# Recognition of an S4 domain-containing protein by an antibody Fv

The target was an S4 domain-containing protein from Neomegalonema.

Target sequence: MKRDGRGGAKSAPPEALAESSEESGGARRLDKWLFAARWFRTRAAAAEAVASGAVRRNGIRCVKPGQTLNPGDVLTIRRARDVALIRVLAFADRRGGAEQAQGLYQEIGSDHAEPDLASKDARA

Starting Fv, numbered sequentially along each chain: VH: QVQLQQSRAELARPGASVKMSCKASGYTLTDNEDQWVKQRPGQALEWIGYILDEEGTTKNNQKFKDKATLTADKSSSTAYMQLSSLTSDDSAVYYCARLEYFNTYWGQGTTLTVSS VL: DIVLTQSPAILSVTPGDSVSLSCRASQSVFKFLHWYQQRSHESPRLLITYASNRASGIPSRFSGNGSGTDFTLNINSVETEDFGMYFCQQDFDDPDTFGGGTKLEIK

The predicted pose of the binder on its target:
């Protein structure tokens, strides 16, 4: 059975978010996801960062802001003062609060994460 | 597992051009990033640039912007590098490398010798 | 360009020894630091990516750590096939750059 999102025995990404992404169009776009996950302050900044080569998908530079993401994709996100390595877990139709945004991904940890920052990752 | 087969060794005269190839086999991905690297004997690797085969987007190290031209043919899974206006400084082994899911696959290298 | 300085230039060891190789970047590359092995007359082989992640098929005796400017490749219990050159590479900022290498040789 393909995951259709009913009665999940698993803690898979929220079915409603994944289903809305595919049927509403665009929610699985790289730029929209980056904005919804709060990696960039605006959708335009996310699109510009992608187009400039600041984002890699599965180790490969991705320059298409409209690139469709899949659950399990690994992103490398370079920003002005930091870099993040994360796995995509879920999608959202729009940008929500910080807790919802953190549910969209899992940080692929480094043993050298900053002590205070590491205590707040997708732990839990 | 992906395998990269590079074209045979080249012998060229100063001022000529050569075009090297790098053919991928073993499986296919929809979007690929191929990189090119130069290594002179006993020296460190030097990055030339990359090409994204789906978009055709390229970027070269500034040192190579007028030296190397990167192209790709996605239908044959082959990347190409053309080196122009050859000098003896261009004599080296040239590698292609394909980035993949937290790995990098390397071709066997193509030796270029530029001599009068 | 970001300069990567590797030390030592040559490391002479006996099989079974454990060693650490250093790579220092001229400015922060965060975790964008990768380690390669190149045996004589061979293509490079990726060992460690993003500072600490072993590439597929790499033995567990290889490990990496560090972030920012200071990085270490560790080889626990060196085996005879481990002798050769080791390079670090950064791909945080263009152009990508490589260190000058550390030669691991038999004592």
């Amino acid at each position: 059975m393909k995951r259709d999102g009913r009665g999940g025995a698993k803690s898979a990404p929220p079915e409603a978010l994944a289903e809305s992404s595919e049927e509403s169009g665009g929610a699985r776009r790289l730029d929209k996801w980056l904005f919804a996950a709060r990696w960039f302050r605006t959708r335009a900044a996310a699109a510009e960062a992608v187009a400039s080569g600041a984002v890699r998908r599965n180790g490969i530079r991705c320059v298409k802001p409209g690139q469709t993401l899949n659950p399990g994709d690994v992103l490398t996100i370079r920003r002005a003062r930091d870099v993040a390595l994360i796995r995509v877990l879920a999608f959202a139709d729009r940008r929500g609060g910080a807790e919802q945004a953190q549910g969209l991904y899992q940080e692929i940890g480094s043993d050298h994460a900053e002590p205070d920052l590491a205590s707040k990752d997708a732990r839990a | 597992q992906v395998q990269l087969q590079q074209s045979r060794a080249e012998l060229a005269r100063p001022g000529a051009s050569v075009k090297m190839s790098c053919k991928a086999s073993g499986y296919t991905l929809t979007d690929n990033e191929d990189q090119w690297v130069k290594q002179r004997p006993g020296q460190a690797l030097e990055w030339i640039g990359y090409i994204l085969d789906e978009e055709g987007t390229t970027k070269n190290n500034q040192k190579f912007k007028d030296k190397a031209t990167l192209t790709a043919d996605k239908s044959s899974s082959t990347a190409y590098m053309q080196l122009s206006s050859l000098t003896s400084d261009d004599s080296a082994v040239y590698y292609c490398a394909r980035l993949e899911y937290f790995n990098t696959y390397w071709g066997q290298g193509t030796t270029l010798t530029v001599s009068s | 360009d970001i300069v990567l300085t590797q030390s030592p230039a040559i490391l002479s060891v006996t099989p079974g020894d454990s060693v650490s190789l250093s790579c220092r970047a001229s400015q922060s590359v965060f975790k964008f630091l990768h380690w390669y092995q190149q045996r004589s007359h061979e293509s490079p082989r990726l060992l460690i990516t993003y500072a600490s992640n072993r590439a597929s098929g790499i033995p567990s005796r290889f490990s990496g750590n560090g972030s920012g400017t200071d990085f270490t490749l560790n080889i626990n219990s060196v085996e005879t096939e481990d002798f050769g050159m080791y390079f670090c590479q950064q791909d945080f900022d263009d152009p990508d750059t490589f260190g000058g290498g550390t030669k691991l040789e038999i004592k």

All structures and binding effects described here were computed, not measured.

## Trial 1. Heavy L52W

The replacement enlarged heavy Leu52 in CDR-H2, whose contacts were unknown because the starting design could not be placed reliably on the target. With L52W in the binder, predicted affinity fell. The variant had no dependable pose either, so contacts could not explain the loss.

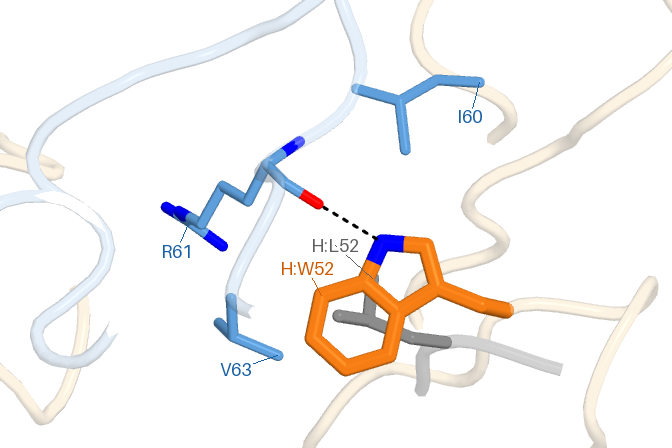
Heavy L52W with target Ile60, Arg61 and Val63, showing the old side chain in gray, the new one in orange and target residues in blue. Throughout, dashed lines are the polar contacts of just the one model drawn; the text counts only contacts that most of the models share.

## Trial 2. Heavy N32Y

Heavy Asn32 in CDR-H1, likewise without assignable contacts, became tyrosine. Predicted affinity improved, and N32Y entered the baseline. The complex could now be modelled with confidence, although heavy Tyr32 only grazed target Ile60. The ring may have helped more by shaping its loop than by direct contact.

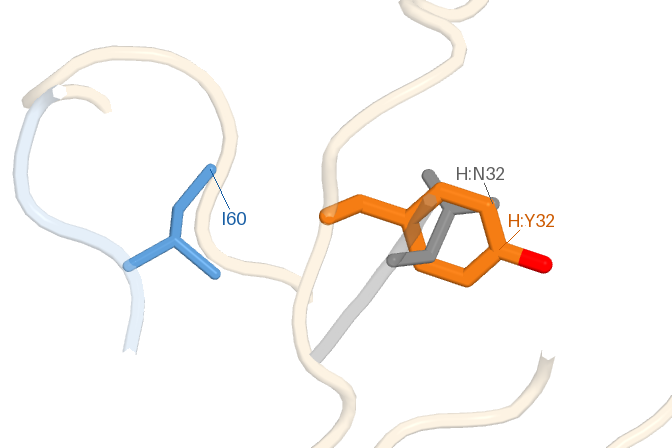
Heavy N32Y with target Ile60, the old binder superimposed on the new pose.

## Trial 3. Light D91N

Light Asp91 in CDR-L3 lay against target Arg56, forming a salt bridge and a backbone hydrogen bond. Once D91N was made, modelled recognition improved, and the replacement was kept.

Light Asn91 retained the packing and hydrogen bond without the salt bridge. Heavy Trp47 also gained contact with target Arg61, and light Tyr50 with target Leu85. Burying a carboxylate carries a desolvation cost, which this ion pair may not have repaid.

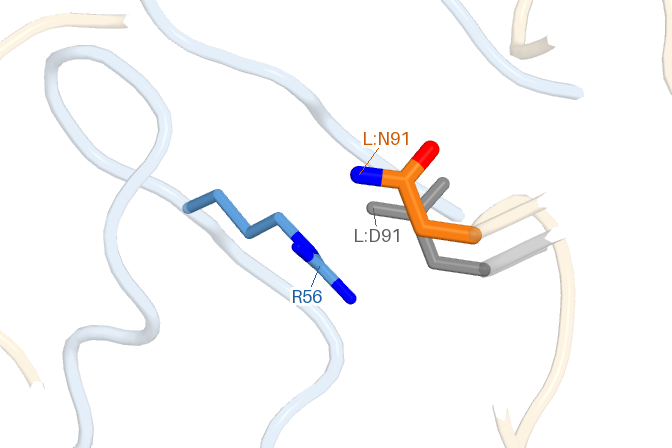
Light D91N with target Arg56.

## Trial 4. Heavy L29S and L52G, light F32N and N53R

Heavy Leu29 had no lasting target contact, whereas heavy Leu52 rested on target Val63, light Phe32 on target Thr76 and Val83, and light Asn53 on target Leu117. When the binder carried all four replacements, predicted affinity fell sharply.

The pose moved. Heavy Ser29 and Gly52 made no stable contact, light Asn32 only brushed the ring's former partners, and light Arg53 skimmed target Ser110 and Glu114. Lost hydrophobic packing was a plausible cause, though no single replacement could be blamed.

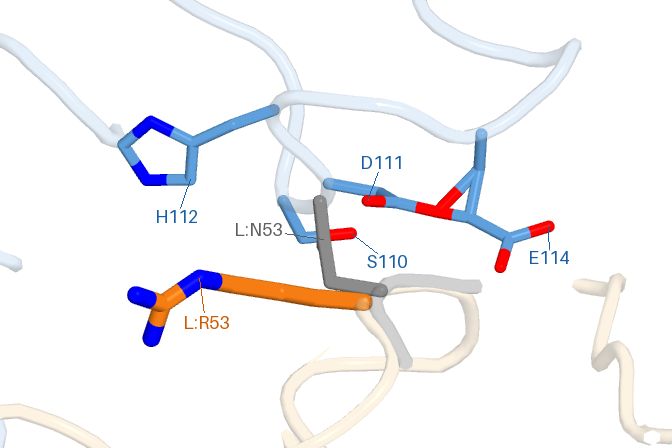
Light N53R with target Ser110, Asp111, His112 and Glu114, the old binder superimposed on the new pose.

## Trial 5. Heavy Y32M, E100M and Y101Q, light F92D

Heavy Tyr32 and Glu100 grazed target Ile60, and heavy Tyr101 lay against target Asn58, Leu117 and Lys120. Light Phe92 covered target Val83 and made a backbone hydrogen bond to target Arg78. Computed affinity worsened greatly with these replacements. No reliable pose remained, perhaps because three aromatic side chains had been removed at once.

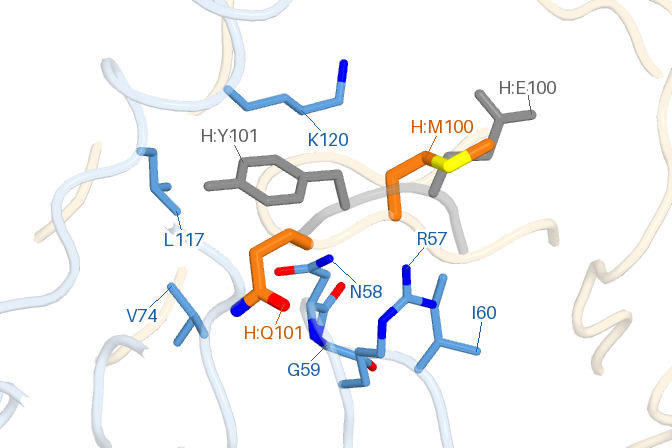
Heavy Y101Q and E100M with target Asn58, Ile60, Leu117, Lys120 and neighbors, the variant superimposed on the earlier pose.

## Trial 6. Heavy Y32W and Y50L

Heavy Tyr32 lightly touched target Ile60, while heavy Tyr50 packed against target Arg61. With both replaced, predicted recognition deteriorated.

Heavy Trp32 and Leu50 kept those partners, but the pose shifted, and heavy Glu33 and Trp47 lost their packing on target Arg61. A looser fit around this arginine may have been responsible, through either replacement.

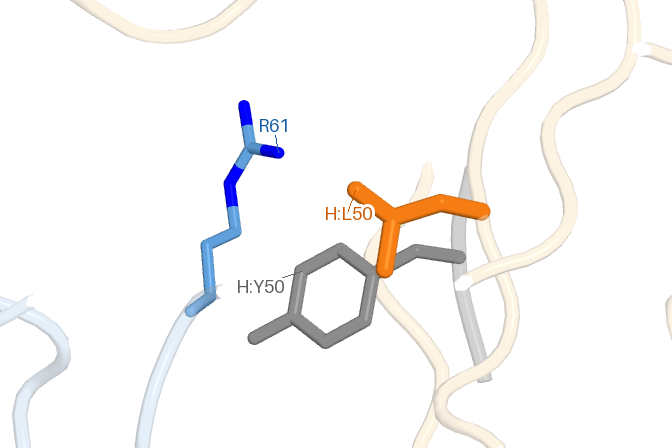
Heavy Y50L with target Arg61.

## Trial 7. Heavy E33D and Y101F

Heavy Glu33 held target Arg61 through packing, a salt bridge and a hydrogen bond to the arginine's backbone. Heavy Tyr101 contacted target Asn58, Leu117 and Lys120. In a binder carrying both replacements, predicted affinity dropped steeply.

The variant could not be placed with confidence. Aspartate is one methylene shorter than glutamate, and phenylalanine lacks only tyrosine's hydroxyl, so the acid's reach, the hydroxyl or both appeared to matter.

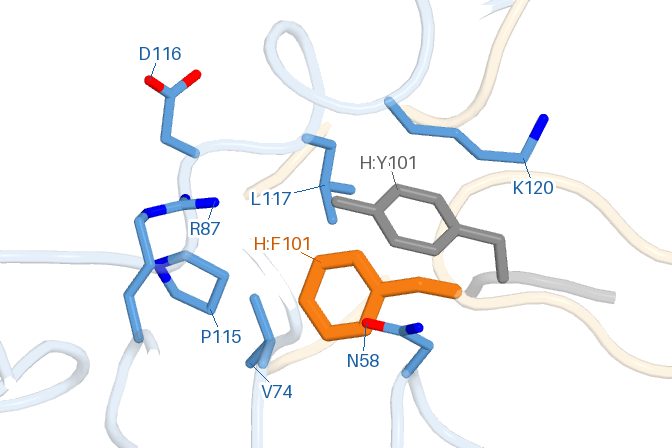
Heavy Y101F with target Asn58, Leu117, Lys120 and neighbors, the variant superimposed on the earlier pose.

## Trial 8. Heavy E55M, light F92E

Heavy Glu55 lay against target Lys64, and light Phe92 engaged target Val83 and Arg78. Modelled affinity worsened when they were replaced.

Heavy Met55 found no steady partner. Light Glu92 formed a salt bridge with target Arg78 but lost the backbone hydrogen bond and the packing on target Val83. The new ion pair apparently could not offset the losses at the two positions.

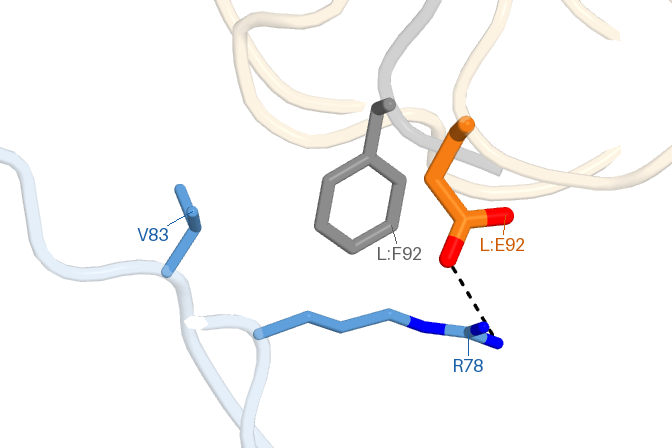
Light F92E with target Arg78 and Val83.

## Trial 9. Heavy L29Q and Y32D

Heavy Leu29 made no persistent target contact, and heavy Tyr32 only a marginal one with target Ile60. Once both replacements were made, computed recognition declined.

Neither new residue held the target. The pose shifted, taking heavy Trp47 off target Arg61 and heavy Phe102 off target Leu117. The effect was probably indirect, through the conformation of CDR-H1.

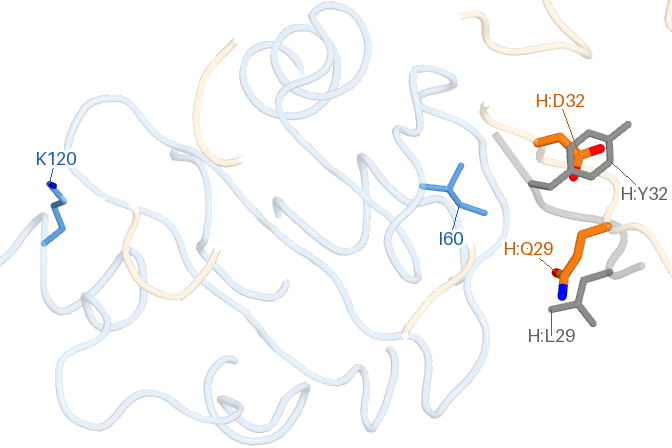
Heavy L29Q and Y32D with target Ile60 and Lys120.

## Trial 10. Heavy Y50F, L52I and Y101G, light S52P

Heavy Tyr50 rested on target Arg61, heavy Leu52 on target Val63, and heavy Tyr101 on target Asn58, Leu117 and Lys120. Light Ser52 hydrogen-bonded to target Glu114. A binder with the four replacements was predicted to have far lower affinity.

In an altered pose, heavy Phe50 and Ile52 both met target Arg61, but heavy Gly101 scarcely reached target Asn58 and Gly59, and light Pro52 lost the hydrogen bond. Removing the CDR-H3 ring was a likely contributor, though it was not tested alone.

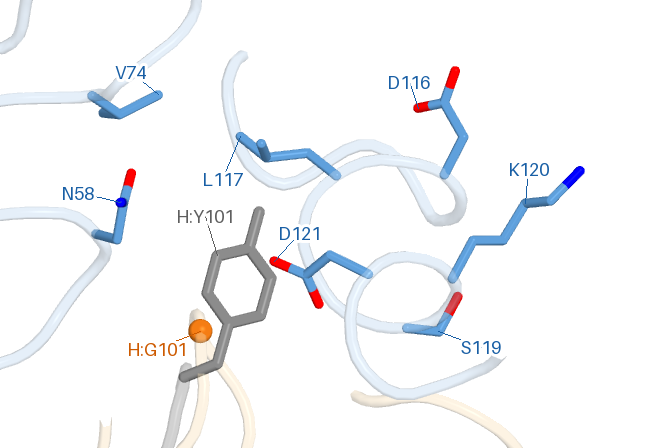
Heavy Y101G with target Asn58, Val74, Leu117, Lys120 and neighbors.

## Trial 11. Light D93Y

Light Asp93 packed against target Arg78 and formed a salt bridge with it. Predicted affinity was roughly maintained with D93Y, and the baseline stayed unchanged. Light Tyr93 only brushed the arginine, suggesting that this salt bridge contributed little on balance.

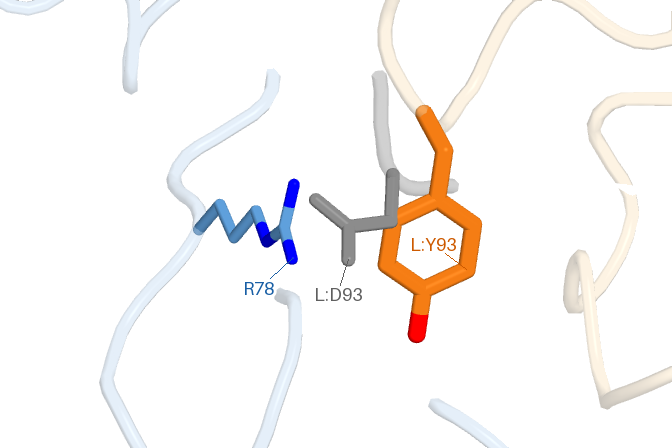
Light D93Y with target Arg78.

## Trial 12. Heavy N103K, light F32L, F92Y and D96E

Heavy Asn103 had no stable target contact. Light Phe32 lay on target Thr76 and Val83, light Phe92 engaged target Arg78 and Val83, and light Asp96 paired with target Arg61. With these replacements made, predicted recognition improved, and all four joined the baseline.

Light Glu96 bridged both target Arg56 and Arg61, and light Tyr92 added packing on target Arg78. Light Leu32 retained target Val83, while heavy Lys103 remained unengaged. Elsewhere, light Phe30 gained target Arg81 and heavy Trp47 lost target Arg61. The longer acid and extra packing were plausible causes, but their shares could not be separated.

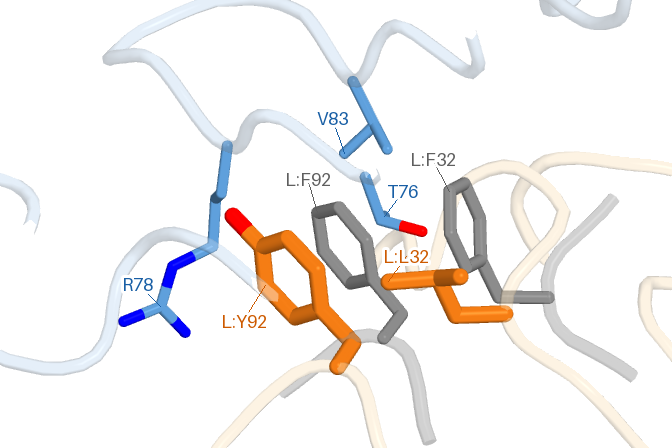
Light F92Y and F32L with target Thr76, Arg78 and Val83.

## Trial 13. Heavy L99I, light N91F

Heavy Leu99 skimmed target Gly59 and Ile60, while light Asn91 met target Arg56 through packing and a backbone hydrogen bond. When the binder carried both replacements, predicted affinity rose, and both were kept.

The contacts stayed the same and did not explain the gain. A phenyl ring can stack against arginine, but a better fit of heavy Ile99 was also possible.

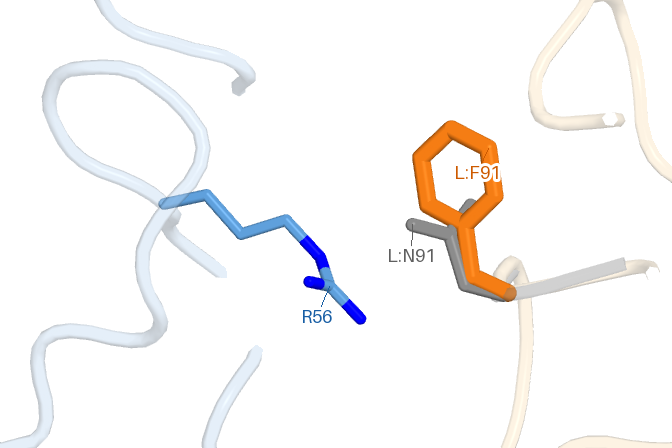
Light N91F with target Arg56, the old binder superimposed on the new pose.

## Trial 14. Heavy E55F

In this baseline, heavy Glu55 only grazed target Val63 and Lys64. Computed affinity held about steady with E55F, which was not adopted. Heavy Phe55 packed against target Lys64 and Gln67, so added contact here seemed to bring little benefit.

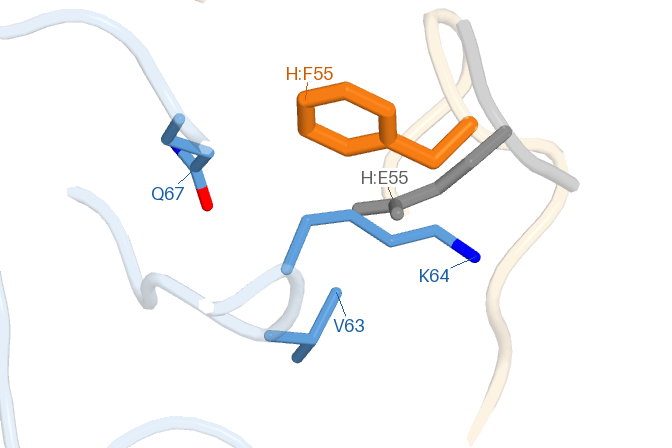
Heavy E55F with target Val63, Lys64 and Gln67.

## The resulting design and the target's preferences

The best design came from trial 13 and was predicted to bind far better than the start. It carried heavy N32Y, L99I and N103K with light F32L, D91F (by way of asparagine), F92Y and D96E.

Final sequence: VH: QVQLQQSRAELARPGASVKMSCKASGYTLTDYEDQWVKQRPGQALEWIGYILDEEGTTKNNQKFKDKATLTADKSSSTAYMQLSSLTSDDSAVYYCARIEYFKTYWGQGTTLTVSS VL: DIVLTQSPAILSVTPGDSVSLSCRASQSVFKLLHWYQQRSHESPRLLITYASNRASGIPSRFSGNGSGTDFTLNINSVETEDFGMYFCQQFYDDPETFGGGTKLEIK

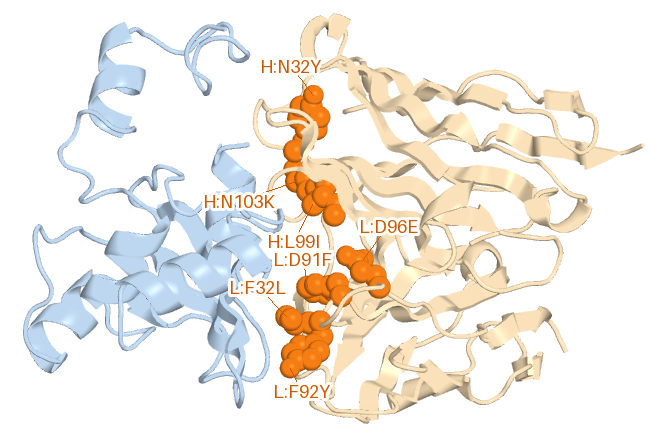
The final complex, with the target in pale blue, the binder in pale orange and side chains that differ from the start as orange spheres.

The predictions favored surrounding the target's arginines with acids and aromatic rings. Target Arg61 was held by heavy Glu33, Tyr50 and Leu52 and by light Asp94 and Glu96. Target Arg56 paired with light Glu96 and packed against light position 91, where a neutral residue did better than aspartate. Light Phe30, Leu32 and Tyr92 supplied hydrophobic cover for target Val83, and heavy Tyr101 and Phe102 lay against target Asn58. Tyrosine was favored at heavy position 32 despite its scant contact.

The predictions disfavored combinations that replaced heavy Tyr32 or Tyr101, shortened heavy Glu33, or put an acid at light position 92, as well as tryptophan alone at heavy position 52. Aromatic replacements at heavy position 55 and light position 93 were tolerated without gain. Even on this basic surface, the modelled results argued against trading packing for an extra salt bridge.